The surface this nanobody covers on its target, a bacterial YCII-related domain-containing protein, is built from helices, strands and the loops between them, and mixes hydrophobic with charged side chains. All structures and effects described here come from a computer model of the complex, and none has been checked by experiment.

Target sequence: MTRPTFLYVLRLAANLQQDSAWTDRERGLVGAHFQYLKAATEAGQVLLAGRTNEPLDKTFGLVIFEADDESAARRFMEGDPAVKAGVMLATLHPYAVALKR

Starting nanobody: QVQLVESGGGLVQAGGSLKVSCAASGRTRAILIMAWFRQAPGKEREFVSGILGVDVTLYADSVKGRFTISRDNTKNTVSLQMDSLKPEDTAVYYCAASNGAFAFFNQDEDDYYWGQGTQVTVSS

This is the structural model for those sequences.
Amino acid sequence: MTRPTFLYVLRLAANLQQDSAWTDRERGLVGAHFQYLKAATEAGQVLLAGRTNEPLDKTFGLVIFEADDESAARRFMEGDPAVKAGVMLATLHPYAVALKR
Amino acid sequence: QVQLVESGGGLVQAGGSLKVSCAASGRTRAILIMAWFRQAPGKEREFVSGILGVDVTLYADSVKGRFTISRDNTKNTVSLQMDSLKPEDTAVYYCAASNGAFAFFNQDEDDYYWGQGTQVTVSS
Repeated sequence: MTRPTFLYVLRLAANLQQDSAWTDRERGLVGAHFQYLKAATEAGQVLLAGRTNEPLDKTFGLVIFEADDESAARRFMEGDPAVKAGVMLATLHPYAVALKR
Repeated sequence: QVQLVESGGGLVQAGGSLKVSCAASGRTRAILIMAWFRQAPGKEREFVSGILGVDVTLYADSVKGRFTISRDNTKNTVSLQMDSLKPEDTAVYYCAASNGAFAFFNQDEDDYYWGQGTQVTVSS
């Protein structure tokens, strides 16, 4: 039985479009976000994580992952350090993998 | 909007050490990745090492345990300490920076600002 699949979409908080808003706090939270997703990918929970190659005002990240239900998926998304701290804004979506190579 | 200047390349004998540095200027606060790539004659540019955020480091397998990357955010510099150098480390070393990454390193030239490169030559 396959665990349900979910997607969360990430964007930088609006104020971080400005270079002057960045400090070591925000940079450190992006690093923690990477480590969170790296660990989850190594554990098999995250199927794919990445971002679009677009200018900063258009780029977004995607995390495709498995969770037992929507409540568990929301806890996983809200456990992301960048989401928890408000450095990145996230929306959660139930997802179906139609094709994969 | 970001300029990168490498320094510290040169000629060194196998087994020796060398430090290359890269200074960033311009709009540098949002730089989330600073990295080193290298290109040997006749080969494609390859990732060597990078820092994401403040202190999350990554290394190519071929340099692990021999190279150490560090970043000084006060001076907007990244350095690569290269120890136990081998002739196959001979290459032009390029500094690279990116401000939009959700934590991945890639060779997409549109995703990075690039320096001009510094030559590192390791003689046998």

Residues are numbered sequentially along each chain, without an antibody numbering scheme. At the outset, the binder's CDR1 lies against target Asp19, Trp22 and Arg27, CDR2 follows the helical surface from Asp24 to Gln35, and CDR3 reaches the strands bearing Leu10 and Arg51. Each mutant is made from the best design so far, the incumbent, and compared with it. Mutations always refer to the binder.

The first mutant combines G100D, A101G and N106S in CDR3. Gly100 grazes target Arg51 and Leu56, Ala101 grazes target Val30 and Arg51, and Asn106 has no steady partner. This mutant is expected to be a weaker binder and is set aside. Asp100 forms a salt bridge with target Arg51, while Gly101 and Ser106 make no lasting contact. An attractive new charge pair does not guarantee a gain, though the cost cannot be assigned to any one mutation.

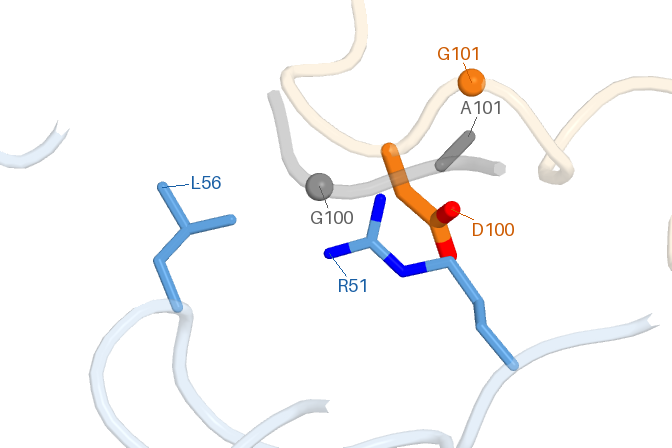
G100D and A101G near target Arg51 and Leu56, with old side chains in gray, new ones in orange and target residues in blue. Dashes in these pictures mark polar contacts in a single prediction; only those that persist from model to model count as bonds in the text.

R29A shortens a CDR1 arginine that packs against target Asp19 and Trp22, hydrogen-bonds to the Trp22 backbone, and uses its own backbone to bond to target Asp19 and Arg27. The mutation is predicted to be harmful. Ala29 still touches Asp19 and bonds to Arg27 but loses Trp22 and the bond to Asp19, and binder Asp111 loses its salt bridge to target Arg51. The long side chain probably helps anchor CDR1, and it stays.

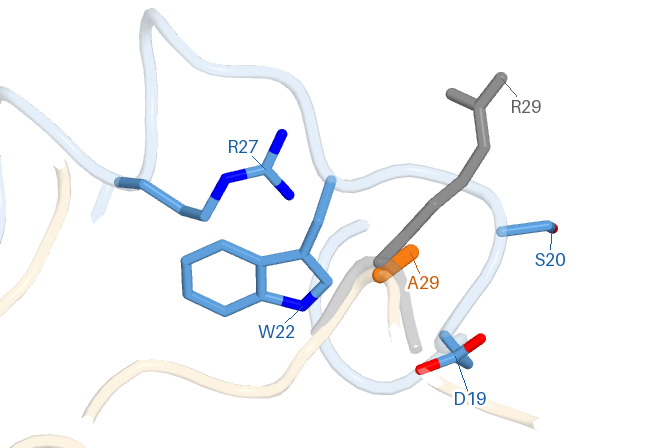
R29A beside target Asp19, Ser20, Trp22 and Arg27.

In CDR2, L52V trims a leucine that rests on target Gly31 and Phe34. By the model, this mutant is more likely to bind, and it becomes the incumbent. Val52 keeps only Phe34, but binder Leu58 now reaches target Lys38 and binder Ser98 hydrogen-bonds to target Arg51. The smaller side chain may let its neighbors settle differently in this version of the binder.

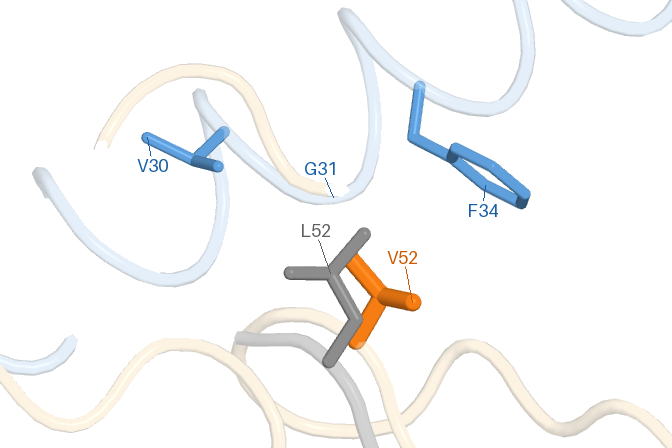
L52V with target Val30, Gly31 and Phe34.

V54L lengthens a CDR2 valine lying on target Asp24, Arg27 and Gly28. The predicted effect is neutral, so the valine remains. Leu54 packs against Asp24 and Arg27 and adds a backbone-to-backbone hydrogen bond with the latter, but leaves Gly28. Gain and loss may simply cancel.

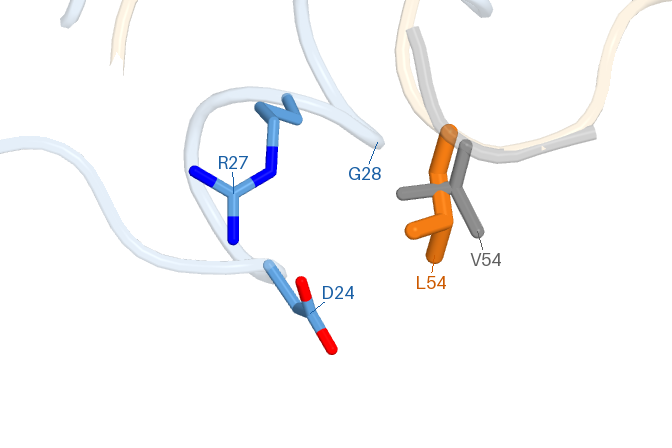
V54L against target Asp24, Arg27 and Gly28.

F104S removes a CDR3 aromatic ring from target Gly50 and Arg51. The change is predicted to be harmless but no improvement, and it is not kept. Ser104 has no steady contact with the target, which suggests that the ring contributes little in this incumbent.

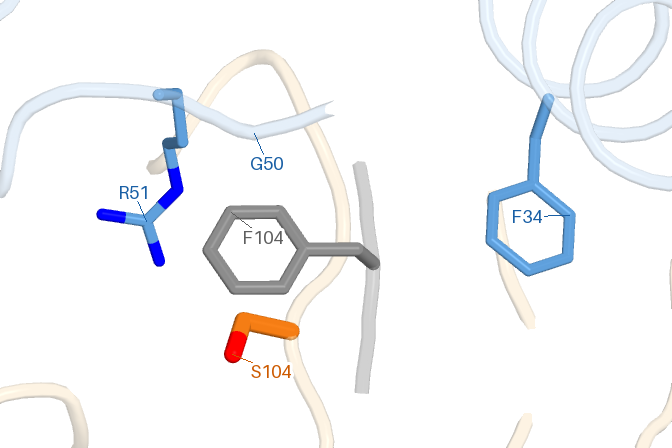
F104S near target Phe34, Gly50 and Arg51.

The next mutant carries T28E, G53Q and F104L. In CDR1, Thr28 brushes target Asp19; in CDR2, Gly53 brushes target Arg27 and Gly31; and Phe104 lies on target Gly50 and Arg51. The combination is expected to hurt badly and is dropped. The model cannot place this binder with confidence. Since position 104 has just tolerated serine, suspicion falls on an acid near Asp19 or a bulky replacement for Gly53, but neither is tested alone.

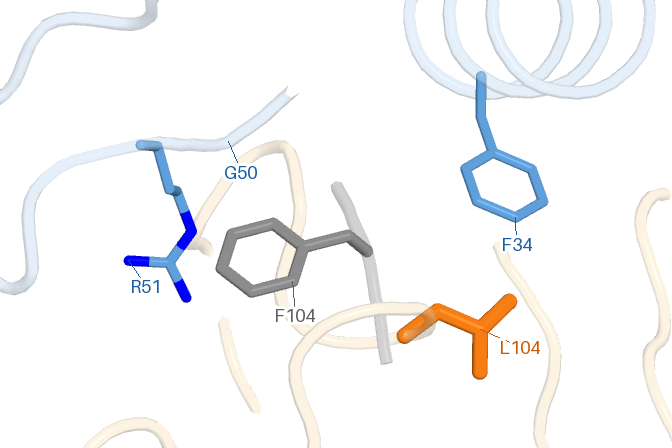
F104L near target Phe34, Gly50 and Arg51, with the mutant laid onto the incumbent's pose.

A103G deletes a CDR3 methyl group that only skims target Val30 and Phe34. This is predicted to be beneficial and is carried forward. Gly103 touches no more than alanine did, but neighboring Phe104 now packs against target Leu10 and Ala49 and makes a backbone hydrogen bond to target Arg51. A few contacts elsewhere lapse, including the Ser98 bond. Glycine's backbone freedom plausibly lets the loop fit the strands better.

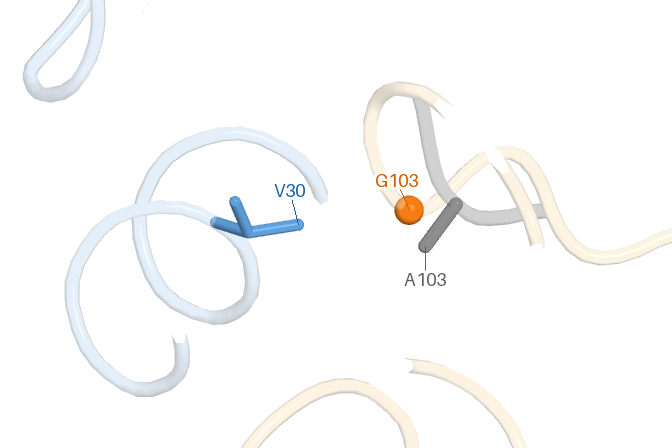
A103G beside target Val30.

A30D, L32I and F102Y are made together. In CDR1, Ala30 packs against target Asp19 and Trp22 and bonds to Asp19 through its backbone, while Leu32 contacts target Trp22, Arg27 and Val30. In CDR3, Phe102 sits among target Leu10, Arg11, Leu12, Arg51, Thr59, Phe60, Gly61 and Met88, its backbone bonded to His33. The mutant is far less likely to bind, by the model, and is discarded. No reliable complex emerges. Repulsion from Asp19, altered branching at position 32 or a hydroxyl in a largely nonpolar pocket could each be responsible.

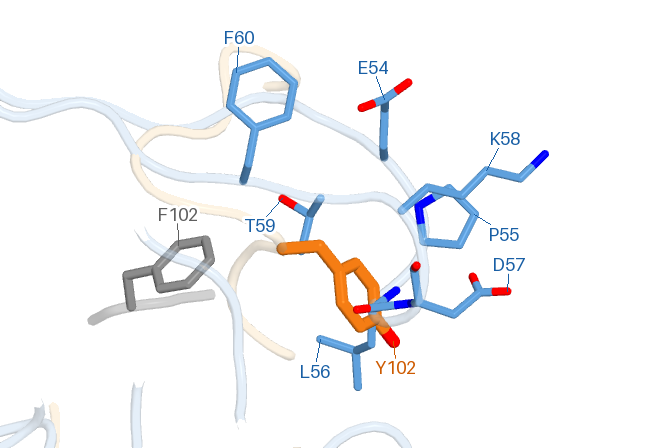
F102Y and target residues Glu54 through Phe60, with the mutant superimposed on the incumbent's pose.

V52L restores the original leucine in place of a valine that touches target Phe34. It is predicted to make no real difference, and Val52 stays. Leu52 regains target Gly31, and binder Asn106 and Asp108 bond to target Asn53, while some packing elsewhere is lost. Valine's earlier advantage therefore seems to depend on context, since it is not evident once Gly103 is present.

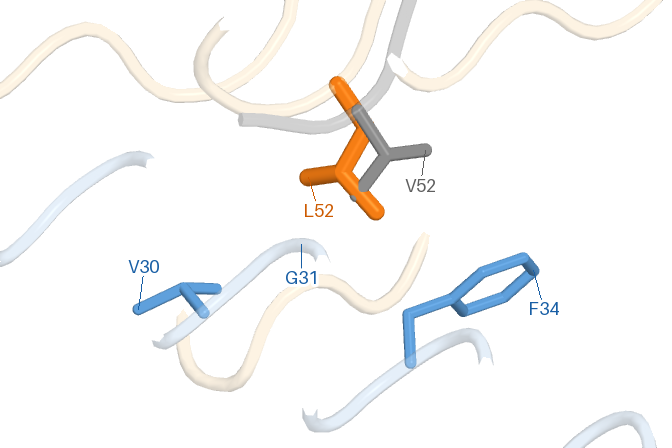
V52L with target Val30, Gly31 and Phe34.

Another mutant joins A30G, V54L and A101P. Ala30 lies on target Asp19 and Trp22, Val54 on target Asp24, Arg27 and Gly28, and Ala101 on target Thr59. It is expected to be a stronger binder, and all three mutations enter the incumbent. Gly30 gives up its packing but keeps the backbone bond to Asp19. Leu54 retains the valine's partners and adds a backbone bond with target Arg27, Pro101 spreads across target Arg51, Leu56 and Thr59, and binder Asn106 bonds to target Asn53. Proline may both fill space and stiffen CDR3, but no mutation can be credited alone, and V54L by itself was neutral earlier.

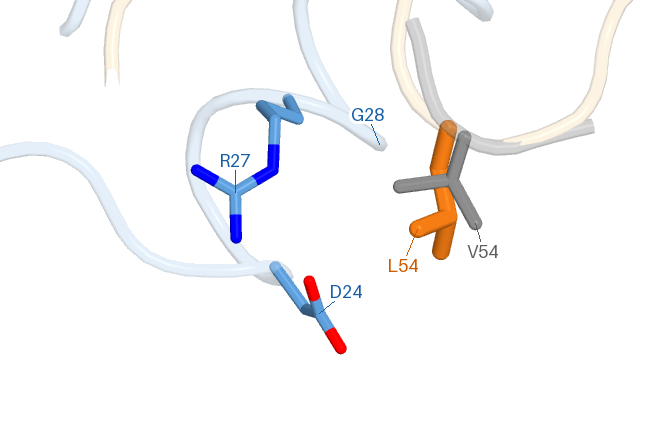
V54L, one of this mutant's changes, against target Asp24, Arg27 and Gly28.

L54E puts an acid in place of the leucine on target Asp24, Arg27 and Gly28. The mutation is predicted to be strongly deleterious and is rejected. The model no longer settles on a binding arrangement. Although glutamate might pair with Arg27, it also brings negative charge toward Asp24, at a site that seems to suit nonpolar valine or leucine.

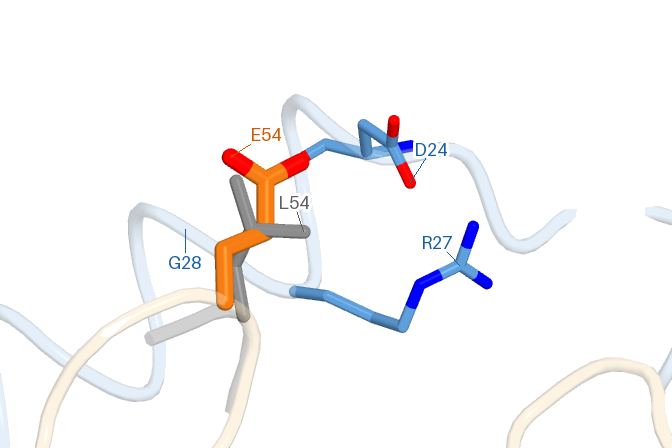
L54E near target Asp24, Arg27 and Gly28, with the mutant laid onto the incumbent's pose.

L32F enlarges the CDR1 leucine that meets target Trp22, Arg27 and Val30. This is expected to hurt, so leucine is retained. Phe32 misses Val30, and binder Arg29 loses its hold on target Asp19, although binder Arg27 gains a salt bridge there. The rigid ring probably shifts the loop.

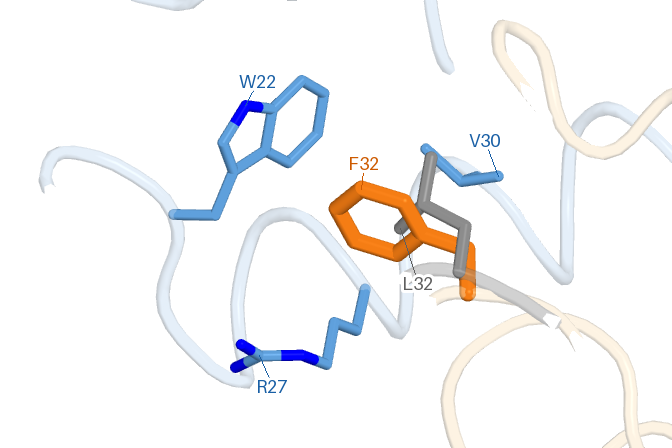
L32F among target Trp22, Arg27 and Val30.

F102I replaces the CDR3 ring lodged between target Leu10, Leu12, Phe60, Met88 and their neighbors. The model makes this mutant much less likely to bind, and the incumbent stands. Ile102 still touches Leu10, Arg51 and Gly61 and packs against His33 and Gly50, but loses Arg11, Leu12, Thr59, Phe60 and Met88. Being hydrophobic is apparently not enough: the pocket seems to need the reach and flat shape of phenylalanine.

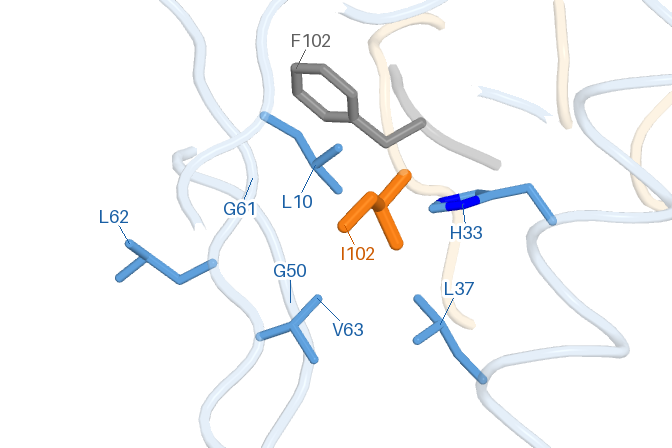
F102I with target Leu10, His33, Leu37, Gly50, Gly61, Leu62 and Val63.

R27Y, L32R and V52I come as a set. Binder Arg27 in CDR1 rests on target Asp19, Leu32 on target Trp22, Arg27 and Val30, and Val52 on target Phe34. A far weaker binder is expected, and none of the three is kept. The mutant has no dependable placement on the target. Putting a positive charge beside target Arg27, in a spot that suits leucine, is a plausible cause, though the other mutations may contribute.

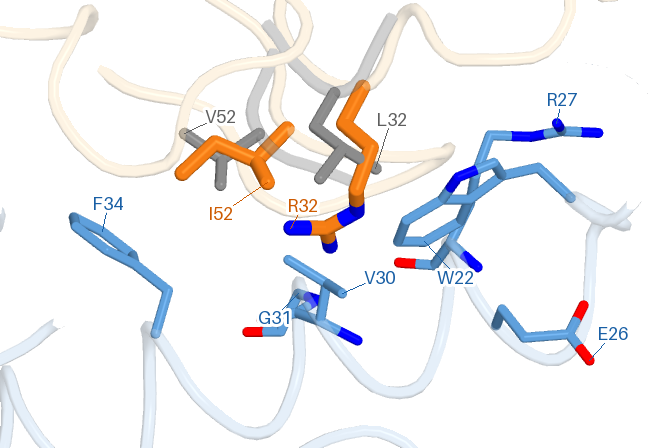
L32R and V52I near target Trp22, Glu26, Arg27, Val30, Gly31 and Phe34, with the mutant overlaid on the incumbent's pose.

G30F adds a large ring where CDR1 makes only a backbone hydrogen bond to target Asp19. The prediction is that it is harmful, and it is not adopted. Phe30 packs against target Gln17, Gln18, Asp19, Trp22 and Leu56, but the backbone bond disappears, as does the bond from binder Asn106 to target Asn53. Broader packing apparently fails to repay those losses.

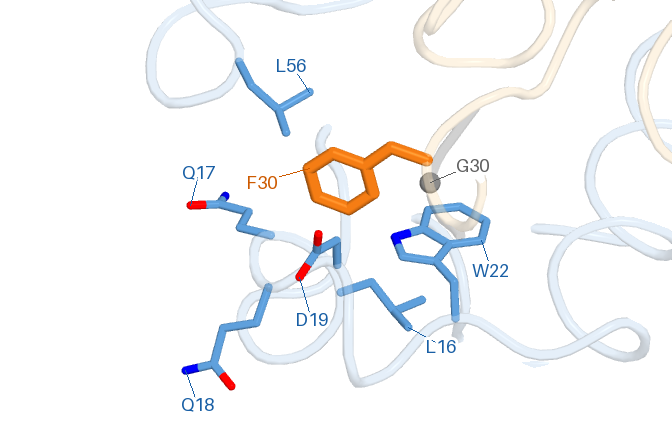
G30F among target Leu16, Gln17, Gln18, Asp19, Trp22 and Leu56.

G30P substitutes proline for the same glycine, again at its backbone bond to target Asp19. This mutant is predicted to be a weaker binder, so Gly30 remains. Pro30 touches Asp19 but has no amide hydrogen to donate, and the bonds from binder Phe104 to target Arg51 and from Asn106 to target Asn53 also go. Alanine and glycine both make the Asp19 bond, whereas phenylalanine and proline do not, suggesting that the backbone is what matters here.

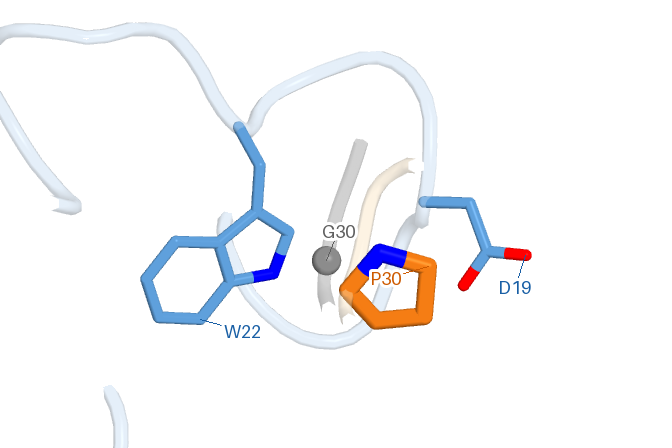
G30P beside target Asp19 and Trp22.

N106E alters the CDR3 asparagine that hydrogen-bonds to target Asn53. It is predicted to be very harmful and is set aside. Glu106 finds no steady partner, and in CDR1, Arg29 lets go of target Asp19 while binder Arg27 forms a salt bridge to it. These changes do not fully explain so large an effect, since earlier incumbents lacked the Asn106 bond too.

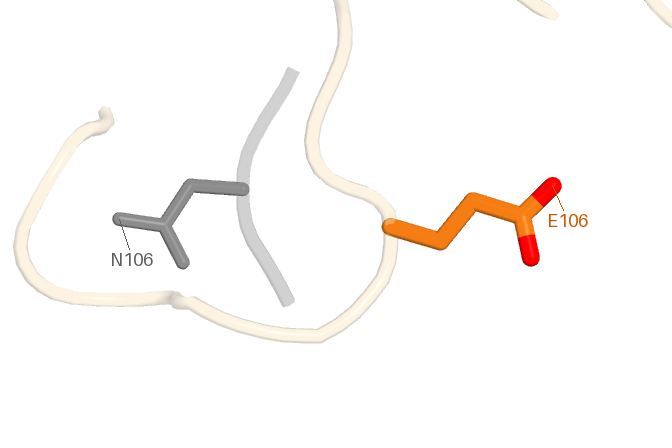
N106E, with the old binder laid onto the new pose and no target residue close enough to draw.

I31L changes a CDR1 isoleucine that only brushes target Arg27. The mutation is expected neither to help nor to hurt, and Ile31 stays. Leu31 makes no lasting contact, consistent with a position at the margin of the interface.

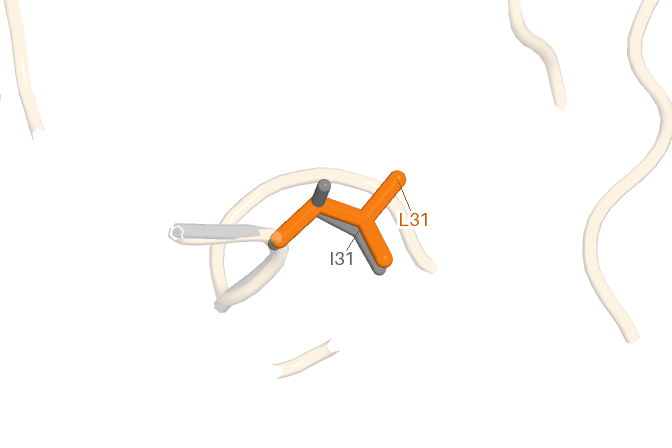
I31L, with no target residue near enough to be shown.

G53S, P101Q and F104E are introduced together. Gly53 skims target Arg27 and Gly31, and Pro101 covers target Arg51, Leu56 and Thr59. Phe104 by now packs against target Leu10, Phe34, Leu37, Gly50 and Arg51, with a backbone bond to Arg51. The set is predicted to be severely deleterious and is rejected. The model finds no convincing way to dock it. Burying an acid among nonpolar residues may be costly, but the loss of proline or glycine could matter as well.

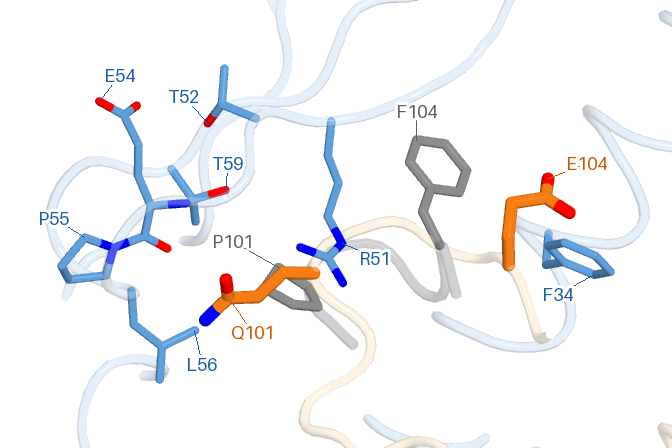
F104E and P101Q near target Phe34, Arg51, Thr52, Glu54, Pro55, Leu56 and Thr59, with the mutant laid onto the incumbent's pose.

The best design overall carries A30G, L52V, V54L, A101P and A103G. Its interface is modelled with confidence, and it is expected to be a much stronger binder than the starting nanobody.

Final nanobody: QVQLVESGGGLVQAGGSLKVSCAASGRTRGILIMAWFRQAPGKEREFVSGIVGLDVTLYADSVKGRFTISRDNTKNTVSLQMDSLKPEDTAVYYCAASNGPFGFFNQDEDDYYWGQGTQVTVSS

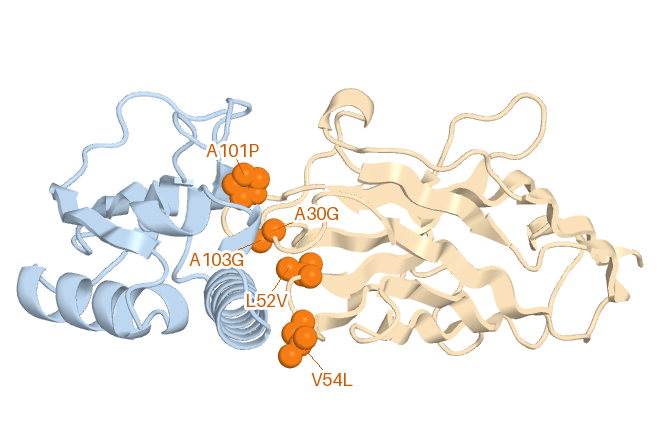
The final complex, with the target in pale blue, the binder in pale orange and side chains that differ from the start as orange spheres.

Against this target, the predictions favor a phenylalanine at binder position 102, filling the pocket around target Leu10, Leu12, Phe60 and Met88. Glycine suits position 103, and proline at 101 belongs to a favorable combination. Phe104 is dispensable early but packs more widely once Gly103 is present. Asn106 pairs with target Asn53, and Asp111 with target Arg51. In CDR1, the model prefers arginine at 29 against target Asp19 and Trp22, a small residue at 30 whose backbone can bond to Asp19, and leucine at 32. Along the target's helical surface, it accepts valine or leucine at binder positions 52 and 54.

The predictions argue against acids at binder positions 54 and 106, isoleucine at 102, alanine at 29, an aromatic ring at 30 or 32, and proline at 30. Overall, they favor well-fitted nonpolar side chains and preserved backbone hydrogen bonds over added bulk or charge.